# An antibody Fv against a Sphingomonas winged helix protein

The target was a winged helix DNA-binding protein from Sphingomonas, or possibly one domain of it. The site lay on a helix near the C-terminus, the tail that follows it, and a nearby loop and helix from earlier in the chain.

Target sequence: MRHEPATHEELGCAIREIEALLDRLRAKEAQQPAPAPGLLERAELMYQERRARDRMFGTDLFGEAAWDMLLDLYIHHGRNTLVPVSSACIGAAVPPSTALRCLGKLEASGLVMRRADVDDRRRSLVTLSDKGRRMMELYLASSWVG

Starting Fv: VH: QVQLVQSGAEVKKPGESVKVSCKASGYTFTSGSMHWVRQAPGQGLEWMGWISPKYNIPQYNEKFKGRVTITADKSTSTAYMELSSLRSEDTAVYYCARLTRKSGYWGQGTTVTVSS VL: DIQMTQSPSSLSASVGDRVTITCKASQNINKNLAWYQQKPGKAPKLLISSASSLQSGVPSRFSGSGSGTDFTLTISSLQPEDFATYFCQQHGPLTVTFGQGTKVEIK

All structures and binding changes described here were predicted by computation, not observed in experiments. Binder residues carry the prefix H: (heavy chain) or L: (light chain), and target residues have none. Numbering runs sequentially along each chain and follows no antibody scheme.

In the starting model, CDR-H2 lay against G38, L39, R134, E137, L138, A141 and S142. CDR-L3 met L138, Y139, S142 and W144, and CDR-H3 and CDR-L1 also reached W144. Each design was made from the baseline, meaning the best design up to that point, and compared with it.

## Design 1: H:R101→Q and L:L94→I

Per the model, binding after H:R101→Q and L:L94→I moved upward from that of the starting Fv. In CDR-H3, the arginine had rested against W144 and hydrogen-bonded to its backbone. The glutamine kept the packing, bonded to W144 backbone to backbone, and also reached V145. In CDR-L3, isoleucine met L138 just as leucine had.

A shorter, neutral side chain may have let CDR-H3 settle closer to the nonpolar end of the tail, although this design could not separate the two substitutions. Both entered the baseline.

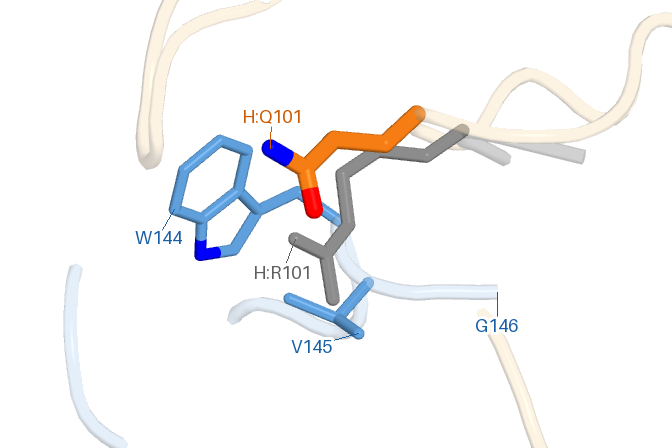
H:R101→Q beside W144, V145 and G146, with the old side chain in gray, the new one in orange and target residues in blue. In every panel, a dashed line is a polar contact in that particular model; the text counts only contacts that most of the models share.

## Design 2: H:P58→R

H:P58→R yielded a binder predicted to hold the target more tightly than the baseline did. This CDR-H2 position hydrogen-bonded through its backbone to R134 both before and after, and the arginine side chain found no partner on the target.

The contacts therefore did not explain the gain. Replacing proline frees the backbone from its ring, so a subtle relaxation of the loop was one possibility. The substitution was carried forward.

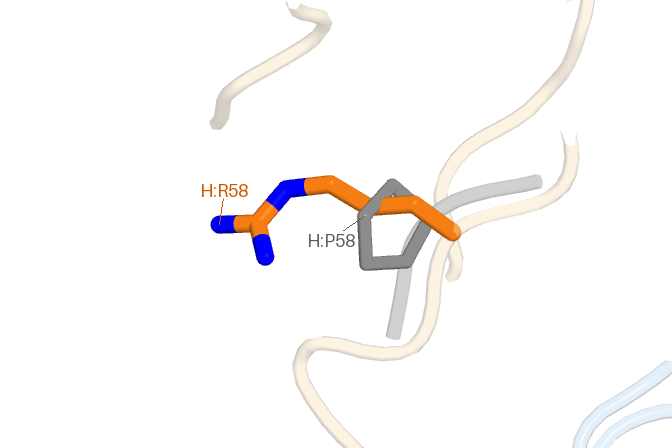
H:P58→R, with no target residue close enough to be drawn.

## Design 3: H:S31→Y, H:Q101→K and L:I94→V

The computed outcome of H:S31→Y, H:Q101→K and L:I94→V was a less stable complex. In CDR-H1, serine had grazed S143, whereas tyrosine made no lasting contact. Lysine at H:101 preserved the backbone bond and packing with W144 but lost V145. Valine at L:94 still met L138.

Like the original arginine, lysine is long and positively charged, and neither reached V145. Valine also offered L138 less nonpolar surface. Any of the three substitutions could have contributed, and none was kept.

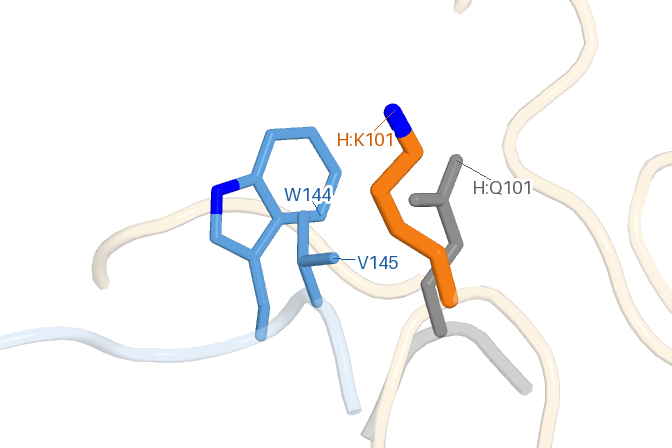
H:Q101→K beside W144 and V145.

## Design 4: H:S33→G, H:W50→E and H:Y55→A

With H:S33→G, H:W50→E and H:Y55→A, the modelled complex seemed far more loosely bound. The variant could not be placed reliably on the target, so only the former contacts could be described. H:S33 in CDR-H1 had made a backbone hydrogen bond to S143. In CDR-H2, H:W50 had covered L138, A141 and S142, while H:Y55 had lain against G38, L39 and A141.

Removing both aromatic rings and bringing a carboxylate to a largely nonpolar patch plausibly undermined the interface, though the cost of each substitution was unresolved. The baseline stood.

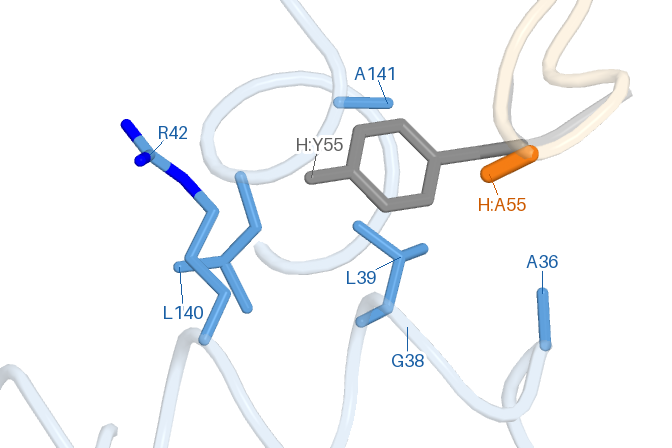
H:Y55→A, laid onto the earlier design's pose, near A36, G38, L39, R42, L140 and A141.

## Design 5: L:N32→F

In essence, L:N32→F left predicted binding where it was. Asparagine at this CDR-L1 position lay against W144, and phenylalanine did the same without finding another partner.

An aromatic ring can pair well with tryptophan, but here it apparently offered no net advantage over a small amide. The baseline retained asparagine.

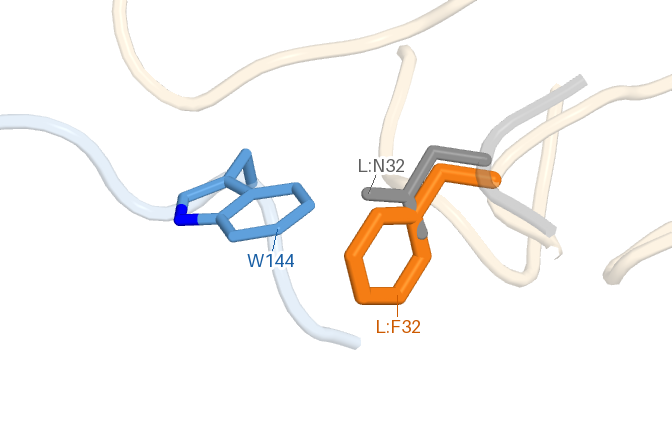
L:N32→F beside W144.

## Design 6: L:N32→H, L:P93→L and L:I94→M

According to the model, binding after L:N32→H, L:P93→L and L:I94→M fell below the baseline. Histidine still met W144, and methionine still met L138. Leucine at L:93 kept the proline's contacts with Y139 and W144, but the backbone hydrogen bond to S142 disappeared. Across the interface, H:Q101 lost touch with V145.

Proline restricts backbone rotation and may have held CDR-L3 in the shape needed for that bond. This remained an inference, since both other positions changed too. The substitutions were dropped.

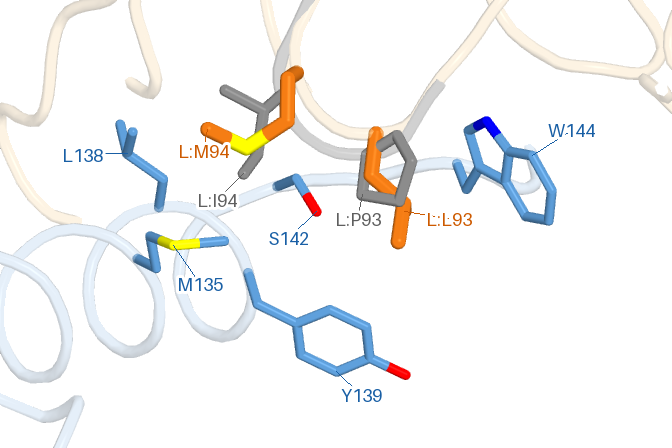
L:P93→L and L:I94→M near M135, L138, Y139, S142 and W144.

## Design 7: H:S31→Y and L:P93→H

H:S31→Y and L:P93→H together yielded a much looser binder in the prediction. Tyrosine only brushed S143, as serine had. Histidine lay against Y139, S142 and W144 but lacked the proline's backbone bond to S142. H:Q101 again lost V145, while H:S52 gained packing and a hydrogen bond with A141.

Two chemically different replacements of L:P93 had now coincided with the same lost contacts, supporting a structural role for the ring. H:S31→Y had also appeared in an earlier design with weaker predicted binding, however, and could have shared the blame. Neither was kept.

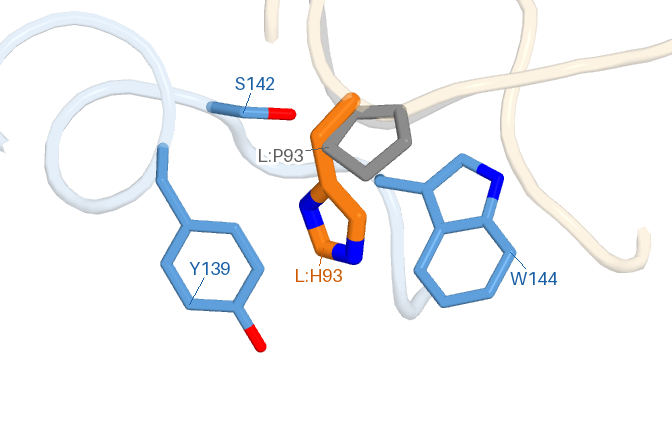
L:P93→H beside Y139, S142 and W144.

## Design 8: H:S33→T, H:T100→N and H:Q101→P

The predicted result of H:S33→T, H:T100→N and H:Q101→P was a complex of about unchanged stability. Threonine at H:33 rested against S142 in place of the backbone bond to S143. In CDR-H3, H:T100 had met W144 and G146, but asparagine made no consistent contact. Proline at H:101 kept the packing with W144 while losing V145 and the backbone bond, as might be expected of a residue with no amide hydrogen.

Meanwhile, L:H91 gained backbone and side-chain hydrogen bonding to W144, which may have offset those losses. The baseline was unchanged.

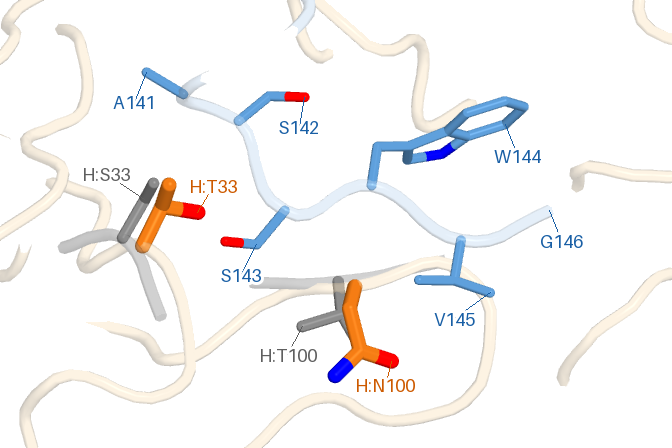
H:S33→T and H:T100→N near A141, S142, S143, W144, V145 and G146.

## Design 9: H:S33→T

With H:S33→T alone, the complex seemed about as tightly bound as the baseline in the model. The backbone bond to S143 gave way to glancing contacts with A141 and S142.

That bond was apparently dispensable, and the position could accommodate an extra methyl group on a small, neutral side chain. With no predicted gain, serine stayed.

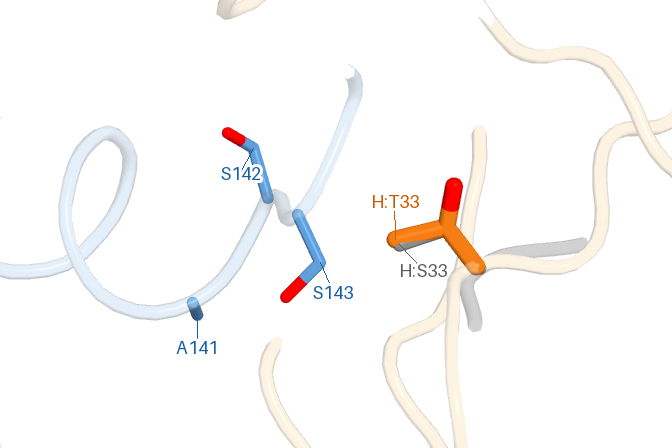
H:S33→T beside A141, S142 and S143.

## Design 10: H:T100→N, H:K102→R and L:H91→I

Taken together, H:T100→N, H:K102→R and L:H91→I pushed predicted binding upward. Asparagine kept the threonine's contacts with W144 and G146 and added V145. At H:102, also in CDR-H3, lysine had only skimmed V145, whereas arginine lay against G146. In CDR-L3, isoleucine replaced histidine against W144.

The tail seemed more fully enclosed, and isoleucine offered its indole a wholly nonpolar neighbour. No substitution could be credited individually. Indeed, the same asparagine had made no consistent contact in design 8, suggesting that its role depended on the surrounding residues. All three joined the baseline.

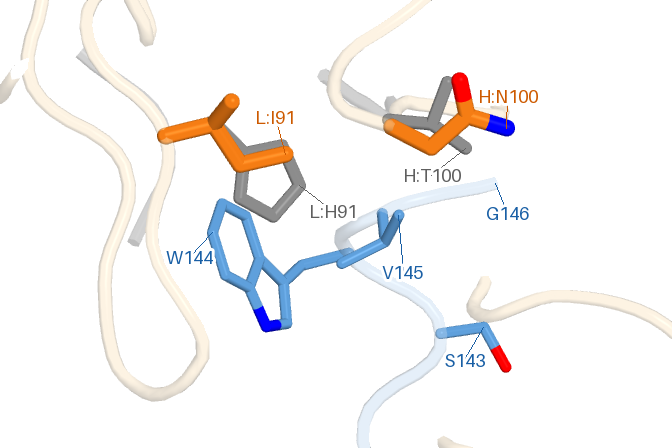
H:T100→N and L:H91→I near S143, W144, V145 and G146.

## Design 11: L:I94→L

In the model, binding after L:I94→L moved neither up nor down to any clear extent. Restoring the original leucine preserved the contact with L138, which apparently accepted either isomer.

This suggested that the gain in design 1 owed more to H:R101→Q, although the background had since changed. Isoleucine remained in the baseline.

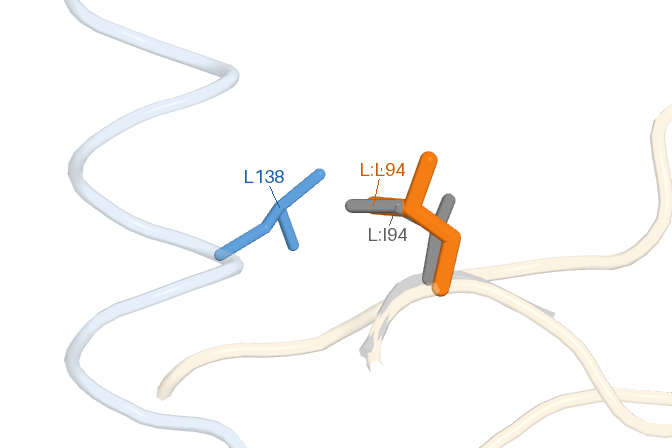
L:I94→L beside L138.

## Design 12: H:S52→G

H:S52→G yielded a binder expected to be far weaker than the baseline. This CDR-H2 serine had been only in light contact with A141, and glycine lost even that. H:N100 also lost V145.

Such small contact changes did not account for so large an effect. The serine had hydrogen-bonded to the backbone of A141 in the starting model and may have helped organize the loop, which glycine would make more flexible. Serine was retained.

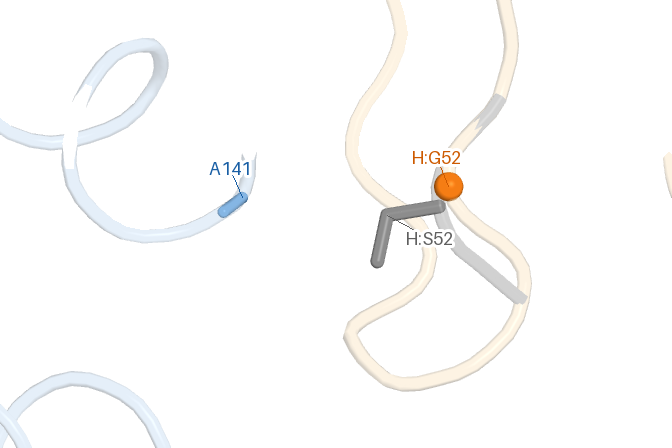
H:S52→G beside A141.

## Design 13: H:W50→K

The modelled effect of H:W50→K was to destabilize the complex. Tryptophan had spanned L138, A141 and S142, whereas lysine merely grazed S142. H:S52 regained its hydrogen bond to the backbone of A141, evidently without making up the difference.

A narrow, charged chain was probably a poor substitute for a broad ring over this surface. The result also supported a role for the loss of tryptophan in design 4. The baseline kept H:W50.

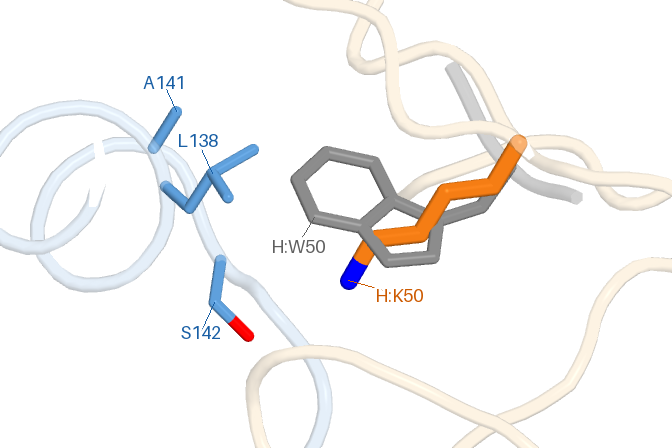
H:W50→K near L138, A141 and S142.

## Design 14: H:I57→V

With H:I57→V, the predicted complex seemed just about as tightly bound. Isoleucine in CDR-H2 had reached A36, L39, E137 and A141, while the shorter valine kept only E137 and A141.

The reach toward A36 and L39 apparently contributed little, so long as a branched nonpolar residue remained against the C-terminal helix. Isoleucine stayed.

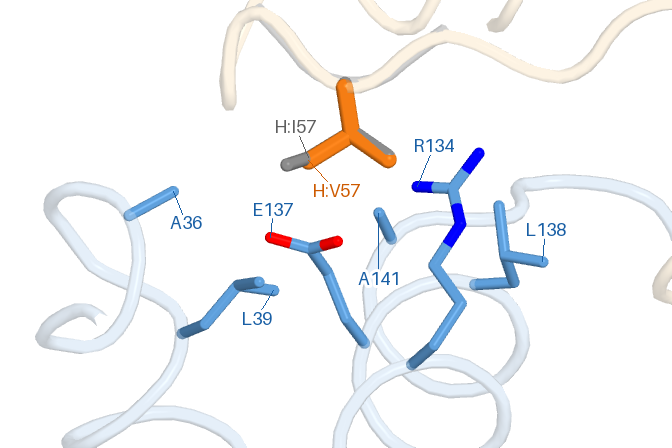
H:I57→V near A36, L39, R134, E137, L138 and A141.

## Design 15: H:S33→E

H:S33→E drove computed binding sharply downward. In the current baseline, serine lay in loose contact with A141, S142 and S143. Glutamate pressed against S142 and S143 and hydrogen-bonded to both the backbone and side chain of S143, while H:Y55 gained a bond to R42. However, H:W50 lost S142, and H:N100 lost W144 and V145.

The larger side chain may have displaced the tail, and partly burying a carboxylate can cost more than its hydrogen bonds repay. The tolerance of threonine here fitted either explanation. The substitution was not kept.

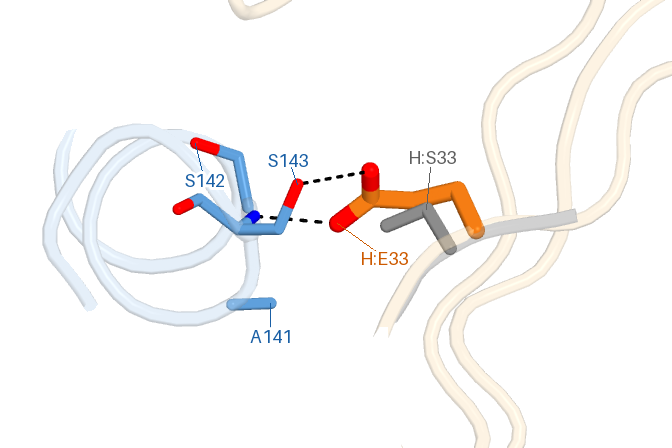
H:S33→E beside A141, S142 and S143.

## The resulting Fv

Design 10 was the best overall. It differed from the start by H:P58→R, H:T100→N, H:R101→Q, H:K102→R, L:H91→I and L:L94→I. Its predicted binding was far better than that of the starting Fv, and its interface was modelled with moderate confidence.

Final Fv: VH: QVQLVQSGAEVKKPGESVKVSCKASGYTFTSGSMHWVRQAPGQGLEWMGWISPKYNIRQYNEKFKGRVTITADKSTSTAYMELSSLRSEDTAVYYCARLNQRSGYWGQGTTVTVSS VL: DIQMTQSPSSLSASVGDRVTITCKASQNINKNLAWYQQKPGKAPKLLISSASSLQSGVPSRFSGSGSGTDFTLTISSLQPEDFATYFCQQIGPITVTFGQGTKVEIK

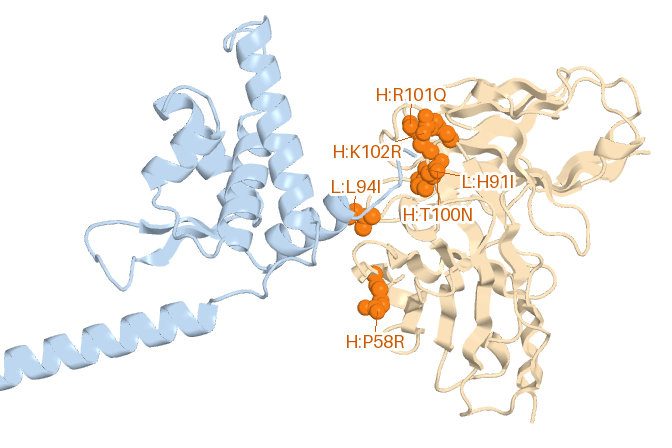
The whole final complex, with the target in pale blue, the binder in pale orange and side chains that differ from the start as orange spheres.

## What the target asked of a binder

The predictions favored broad nonpolar cover over L138 and A141. Tryptophan at H:50 had the most direct support, with H:Y55 alongside it, although that tyrosine was never tested alone. Isoleucine or valine served at H:57, and leucine or isoleucine at L:94. Arginine was preferred to proline at H:58 for reasons the contacts did not reveal.

At the tail, the predictions favored enclosing W144 and reaching V145 and G146, as H:N100, H:Q101, H:R102 and L:I91 did together. L:P93 was best left in place, with its backbone bond to S142, while L:32 accepted either asparagine or phenylalanine.

Small hydroxyl-bearing residues suited H:33 and H:52. The predictions argued against glutamate at H:33, glycine at H:52 and a charged replacement for H:W50, and less certainly against tyrosine at H:31 or lysine at H:101. New hydrogen bonds did not ensure better predicted binding when the surrounding packing was lost.